# Designing a minibinder against an Imm53 family immunity protein

The target is an Imm53 family immunity protein from Paenibacillus.

Target sequence: MKIDTVDNPGWSVEIDLTDTYLEDVPFESIEEERNEEDWFYCVVRDGVFHFAGGVTNLEEILDSFKTWASSLERS

Starting binder sequence: SNVSKEELEDAADSLIDIANDPDASPEEIEEAAENVEELAEDMDPTNPFVKATESLAEALIKAVKSGNKKLTKAYAKAIKDVIEDIPS

Folding the sequences together gives this model.
């Protein structure tokens, strides 16, 4: 297993989406690296939403999650 | 589910207040986060925002144990933000 952490991992979180309406909904992975203090990634693997970044990136990650989750009308 | 969105919101508001209180002990912050997690665990497990609440509460507890006050406050705000999208 290879961990794709950028420079200094600030924090990481995993949301288990199995059995939710997002379990099988495609997610276009995001990886941003703007500088050592402003970076994040979001990926979905095996029904789990993985995200990590700097402390300041949590809001934009969650905005991406909310946008994706609001697409539930497609299913 | 027997837990209402309002009950979860009230617990999240308490968590935010406690996380921002300079006199609050780490144990008090952890207890507030555990309450949020326990309430979310009794809500609709098919709702991804309910699952997000659970995961963020666990992450907040880890941040408290590591002494990261800035991250702790960020997680508390994040919890409130995701709860807002849970259906009433």

Every structure and every change in binding described here is a computed prediction rather than a measurement.

## Helices 3 and 4 of the binder

What does Lys70Glu + Ala74Glu + Asp85Ala do to the starting binder? Lys70 rests on target Val55, Ala74 grazes target Val55 and Leu58, and Asp85 forms a salt bridge with target Lys66.

The variant is expected to hurt binding. The glutamates keep the old contacts, but Ala85 lets go of target Lys66, and binder Asp81 loses its backbone hydrogen bond to that lysine. Giving up both holds may be the cost.

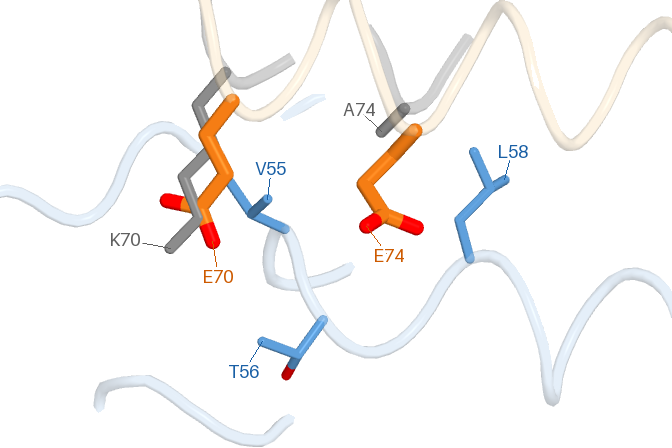
Lys70Glu + Ala74Glu near target Val55, Thr56 and Leu58, with old side chains gray, new ones orange and target residues blue. These views use one predicted model apiece and draw its polar contacts as dashes; some don't hold up in repeat predictions, and the text doesn't count them.

How does Asn47Arg + Lys51Pro + Leu56Arg fare? Lys51 lies against target Asp16, while Asn47 skims target Thr20 and Tyr21, and Leu56 skims target Val13 and Phe51.

It underperforms badly in silico, and no reliable binding arrangement emerges. Proline may disturb helix 3, and arginine at 56 may suit its nonpolar neighbors poorly, but there are no dependable contacts to confirm either idea.

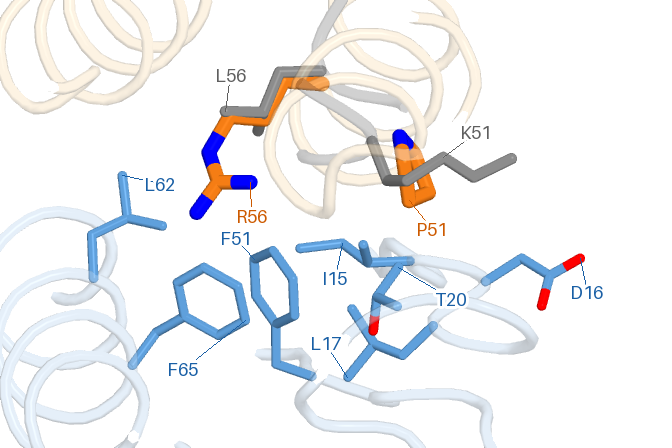
Leu56Arg + Lys51Pro laid onto the earlier design's pose, near target Ile15, Asp16, Phe51 and Leu62.

What follows from Pro48Lys + Ser55Glu + Tyr75Asp? Pro48 nestles against target Thr20, Tyr21 and Leu22. Ser55 hydrogen bonds to the backbone of target Glu14, and Tyr75 covers target Val13 and Leu58.

This combination is predicted to be strongly deleterious. Lys48 trades target Tyr21 for Ala69, Glu55 loses the hydrogen bond, and Asp75 trades target Val13 for Trp11. Placing charges on largely nonpolar surfaces probably outweighs the new hydrogen bonds made by binder Lys51.

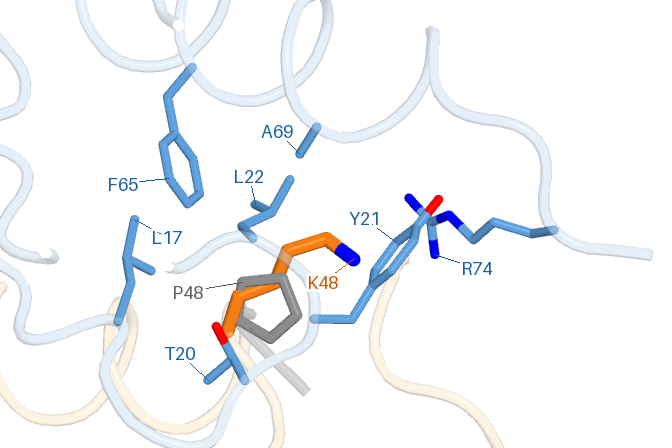
Pro48Lys beside target Thr20, Tyr21, Leu22 and Ala69.

What about Pro48Phe + Lys70Tyr + Tyr75Asn? Pro48 sits on the target's Thr20 to Leu22 loop, Lys70 on its Val55, and Tyr75 on its Val13 and Leu58.

Binding is expected to suffer greatly. Phe48 meets target Leu22 and Phe65 but leaves Thr20 and Tyr21, while Tyr70 and Asn75 hardly reach the target. Looser packing at both patches is the likely cause.

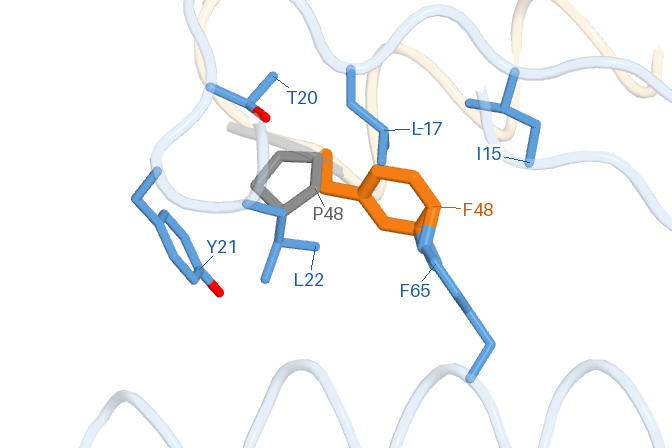
Pro48Phe among target Thr20, Tyr21, Leu22 and Phe65.

How does Ala52Phe + Leu71Ile + Tyr75Phe compare? Ala52 touches target Ile15 and Phe65, Leu71 touches target Trp11 and Val55, and Tyr75 touches target Val13 and Leu58.

The variant is predicted to be neutral, so the starting design stays. Phe52 additionally reaches target Phe51 and Leu62, Ile71 keeps the same partners, and Phe75 exchanges target Val13 for Trp11. Binder Lys51 also leaves target Asp16, so gains and losses may cancel.

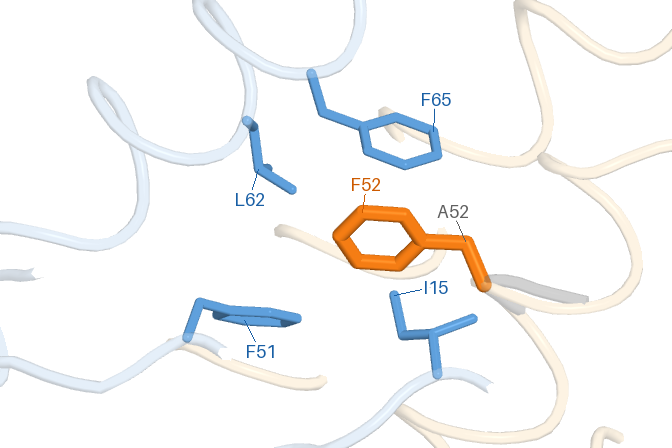
Ala52Phe facing target Ile15, Phe51, Leu62 and Phe65.

What happens with Pro48His + Phe49Val + Ala74Leu? Pro48 meets the target's Thr20 to Leu22 loop, Phe49 lies across target Phe65, Lys66 and Ala69, and Ala74 brushes target Val55 and Leu58.

In silico, it underperforms by a wide margin. The binder docks differently, with His48 at target Trp11 and Val55 and Leu74 on the patch that Pro48 and Phe49 vacate. That pair plausibly helps set the binder's orientation, although the new leucine could also favor the move.

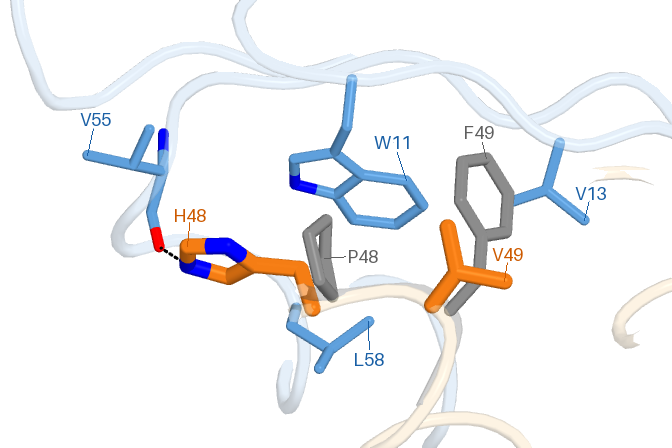
Pro48His + Phe49Val near target Trp11, Val13 and Val55, with the old binder laid onto the variant's pose.

## Along the target's strand and adjoining loop

What is the effect of Asp23Asn + Asn47Asp + Tyr75Phe? Asp23 has no stable target contact, Asn47 grazes target Thr20 and Tyr21, and Tyr75 rests on target Val13 and Leu58.

The set is expected to help, and all three substitutions enter the best design so far. Phe75 keeps both partners and adds target Trp11, while Asn23 and Asp47 make little or no contact. Removing the hydroxyl may suit this hydrophobic patch. Still, Tyr75Phe also appears in the earlier neutral variant, so it cannot take sole credit.

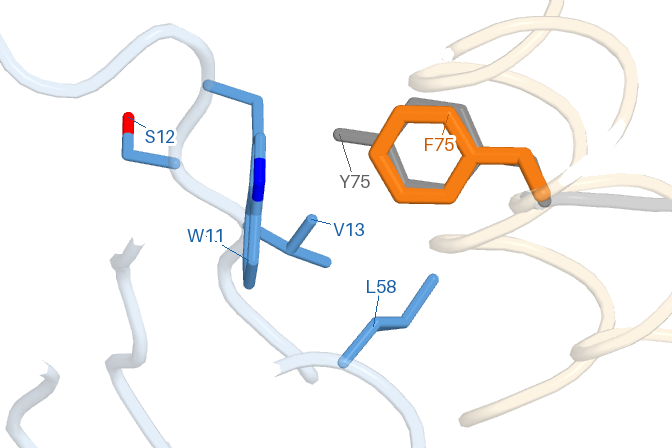
Tyr75Phe beside target Trp11, Ser12, Val13 and Leu58.

Where does Lys51Arg + Ser55Asn + Leu71Lys lead? Lys51 contacts target Asp16, Ser55 bonds to the backbone of target Glu14, and Leu71 leans on target Trp11 and Val55.

The change is predicted to be deleterious. Arg51 gains a salt bridge with target Asp16, and each new side chain hydrogen bonds to the target backbone. However, Asn55 gives up target Glu14 and Lys71 lacks the contact with target Val55. The new polar bonds may not repay the cost of shedding water.

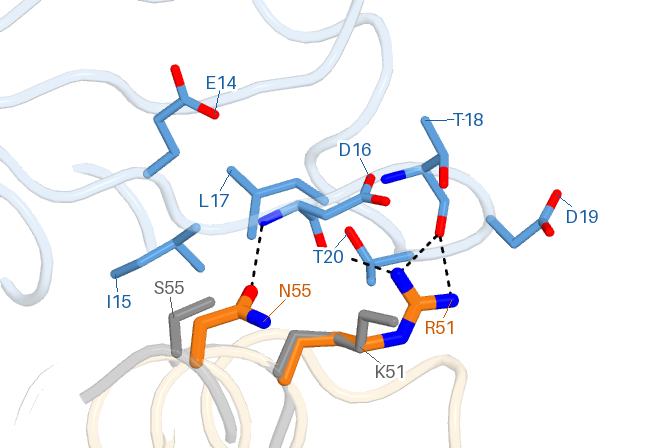
Lys51Arg + Ser55Asn along target Glu14 through Thr20.

## The target's helix and neighboring loops

What comes of Ala74Glu + Ala78Gly + Asp81Ser? Ala74 skims target Val55 and Leu58, Ala78 sits on that leucine, and Asp81 makes a backbone hydrogen bond to target Lys66.

This variant outperforms the best design so far in silico, and all three substitutions carry forward. Ser81 keeps the backbone bond and gains a further hydrogen bond to target Lys66. Glu74 and Gly78 touch only lightly, but binder Leu56 now settles against target Leu62. Smaller residues at 78 and 81 may let the helices sit closer, though neither is tested alone.

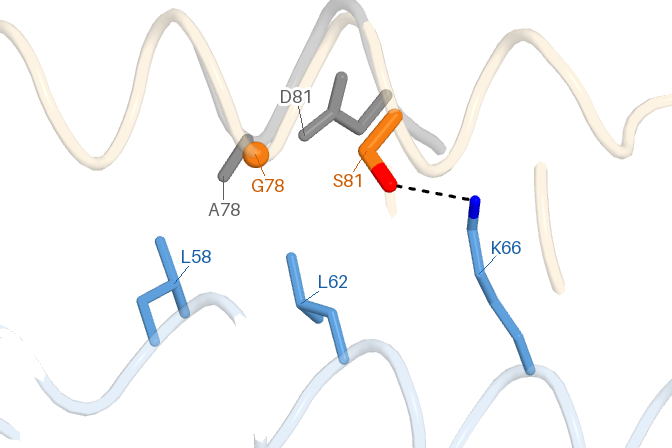
Asp81Ser + Ala78Gly opposite target Leu58, Leu62 and Lys66.

How does the design respond to Leu56Val + Glu74Lys + Phe75Met? Leu56 contacts target Leu62, Glu74 brushes target Val55 and Leu58, and Phe75 spans target Trp11, Val13 and Leu58.

These substitutions are expected to hurt. Lys74 reaches target Val55, but Val56 scarcely meets target Leu62 and Met75 loses target Val13. Thinner hydrophobic packing is a reasonable explanation.

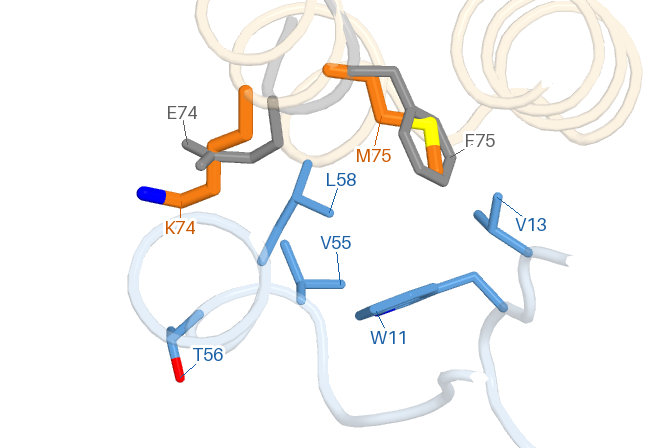
Phe75Met + Glu74Lys near target Trp11, Val13, Val55 and Leu58.

What does Thr46Ser + Lys70Glu + Asp85Glu do? Thr46 rests on target Asp19, Lys70 rests on target Val55, and Asp85 pairs with the charge of target Lys66.

The predicted effect is neutral, and the variant is not kept. Ser46 and Glu70 make only glancing contacts. Glu85 still lies against target Lys66 without the salt bridge, and binder Ser81 loses its backbone bond. Those particular interactions therefore seem dispensable here.

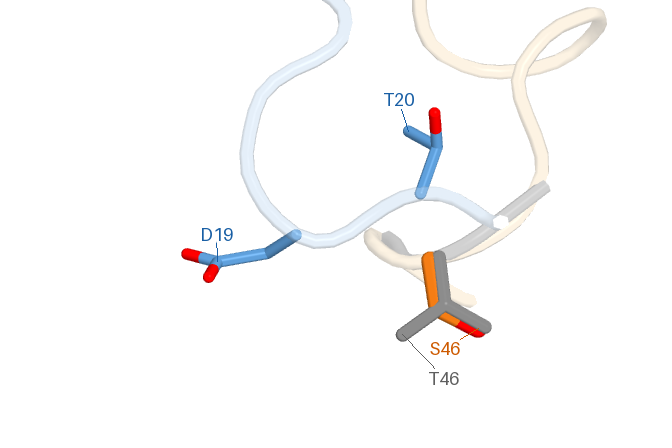
Thr46Ser next to target Asp19 and Thr20.

## Around target Trp11

How does Leu56Ile + Lys70Tyr + Leu71Phe perform? The original residues touch target Leu62, Val55 and Trp11, respectively.

It underperforms in silico. All those contacts survive, and Phe71 adds target Gly10 and Val55, so the contacts do not explain the result.

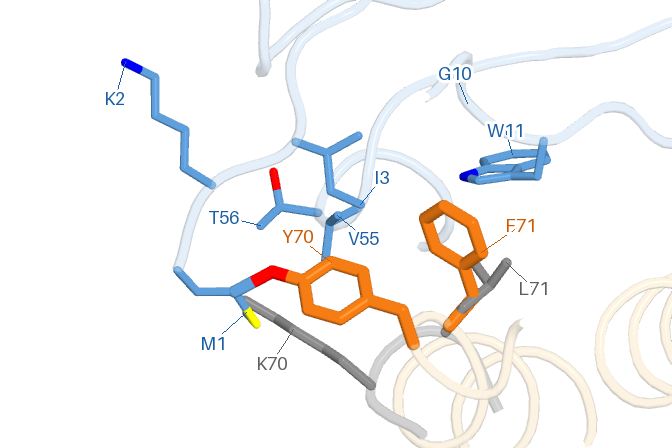
Leu71Phe + Lys70Tyr near target Gly10, Trp11 and Val55.

And what of Leu71Phe + Phe75Leu + Asp85Asn? Leu71 meets target Trp11, Phe75 covers target Trp11, Val13 and Leu58, and Asp85 forms the salt bridge with target Lys66.

Together they are predicted to be deleterious. Phe71 stays on target Trp11, Leu75 retains only target Leu58, and Asn85 touches target Lys66 without a charge to pair. Since losing that bridge is tolerated in the Asp85Glu variant, suspicion falls more on the smaller Leu75 or on Phe71.

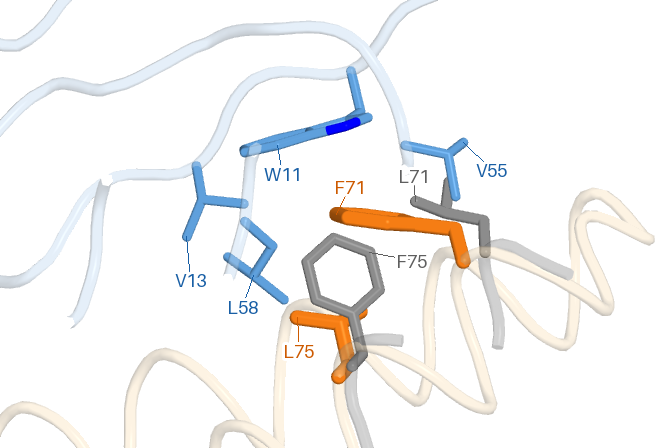
Leu71Phe + Phe75Leu beside target Trp11, Val13, Val55 and Leu58.

## The patches at target Leu22 and Val13

What results from Pro48Ser + Ala59Val + Glu74Asp? Pro48 fits against target Thr20, Tyr21 and Leu22, Ala59 grazes target Val13, and Glu74 skims target Val55 and Leu58.

The variant is expected to hurt severely. Val59 makes firmer contact with target Val13 and Asp74 stays peripheral, but Ser48 holds only target Leu22. A small polar residue probably replaces neither proline's nonpolar surface nor its rigidity.

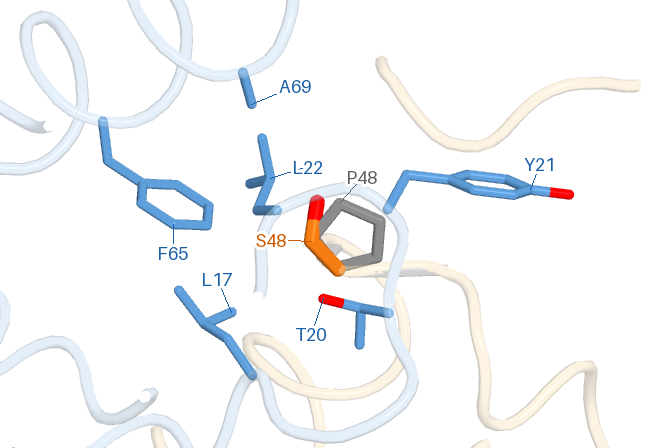
Pro48Ser facing target Thr20, Tyr21 and Leu22.

How does Pro48Ile + Lys51Ser + Ser81Tyr turn out? Pro48 occupies the same target loop, Lys51 touches target Asp16, and Ser81 hydrogen bonds to target Lys66.

In silico, it underperforms the best design so far. Ser51 bonds to the backbone of target Asp16, Tyr81 bonds to target Asp63, and binder Glu84 gains a salt bridge with target Lys66. Yet Ile48 contacts target Leu17, Leu22 and Phe65 while leaving Thr20 and Tyr21, which suggests that hydrophobicity alone cannot replace proline's shape.

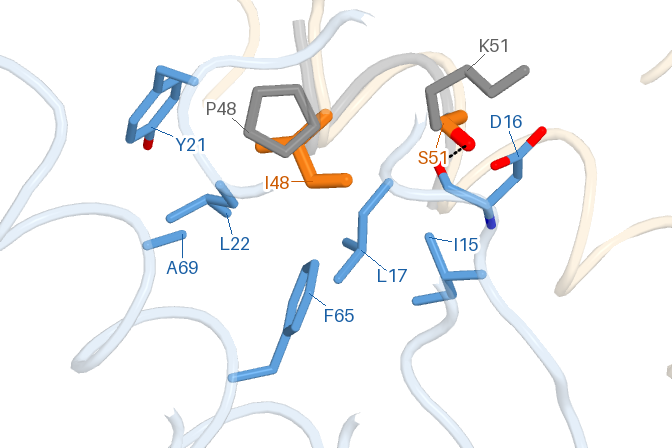
Pro48Ile + Lys51Ser near target Asp16, Leu17, Tyr21, Leu22 and Phe65.

What does Ala59Pro + Glu74Tyr + Phe75Tyr bring? Ala59 lightly meets target Val13, Glu74 brushes target Val55 and Leu58, and Phe75 lies across target Trp11, Val13 and Leu58.

The combination is expected to hurt. Pro59 contacts target Val13 and Tyr74 contacts target Val55 and Thr56, but Tyr75 keeps only target Leu58. Binder Ser55 also shifts its hydrogen bond from the backbone of target Glu14 to that of Asp16. Proline may distort helix 3, and the restored hydroxyl may unseat the ring at 75.

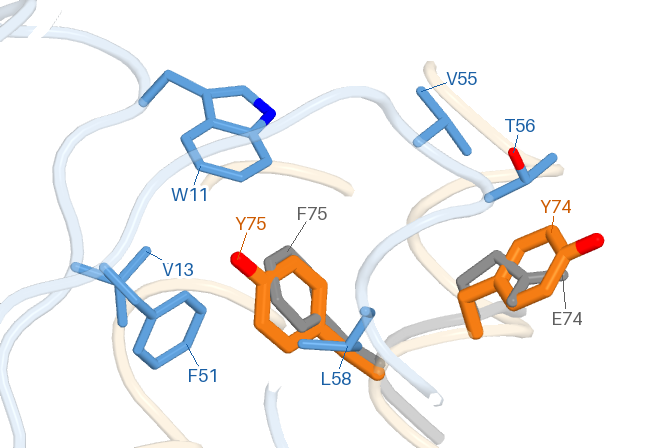
Phe75Tyr + Glu74Tyr among target Trp11, Val13, Val55, Thr56 and Leu58.

## The whole interface

The best design overall carries Asp23Asn + Asn47Asp + Ala74Glu + Tyr75Phe + Ala78Gly + Asp81Ser. It far outperforms the starting design in silico, and its interface is predicted with confidence.

Final binder sequence: SNVSKEELEDAADSLIDIANDPNASPEEIEEAAENVEELAEDMDPTDPFVKATESLAEALIKAVKSGNKKLTKEFAKGIKSVIEDIPS

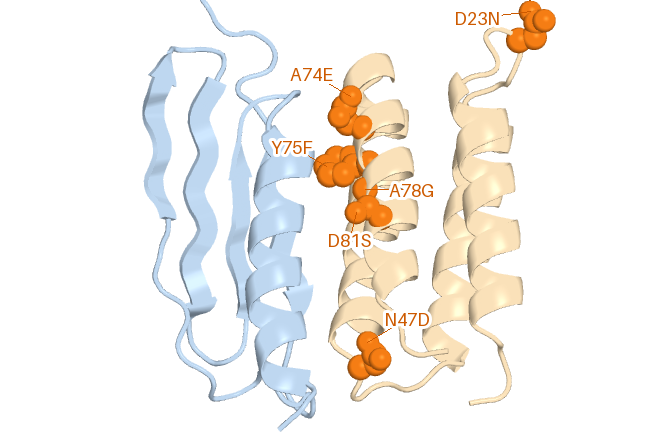
The final complex, with the target pale blue, the binder pale orange and side chains that differ from the start as orange spheres.

The predictions favor a binder that fits closely on two largely hydrophobic patches. At one, binder Pro48 meets target Thr20, Tyr21 and Leu22, while binder Phe49 and Ala52 cover target Phe65. Every variant replacing Pro48 loses that position's contact with target Tyr21 and underperforms, though always alongside other substitutions. At the other patch, the favored arrangement has a nonpolar aromatic ring, binder Phe75, across target Trp11, Val13 and Leu58, with leucine at binder position 71.

Around these patches, the predictions favor binder Ser55 bonding to the backbone of target Glu14, and aliphatic binder Leu56 and Val82 against target Leu62. They also favor small residues at binder positions 78 and 81, with Ser81 and an acidic residue at 85 engaging target Lys66. Binder positions 46 and 70 appear more tolerant.

The computed results argue against new prolines within helix 3, charged or small polar residues at binder positions 48 and 75, and trading the ring at 75 for leucine or methionine. Extra contacts elsewhere do not reliably improve predicted binding, especially when the fit at either patch loosens.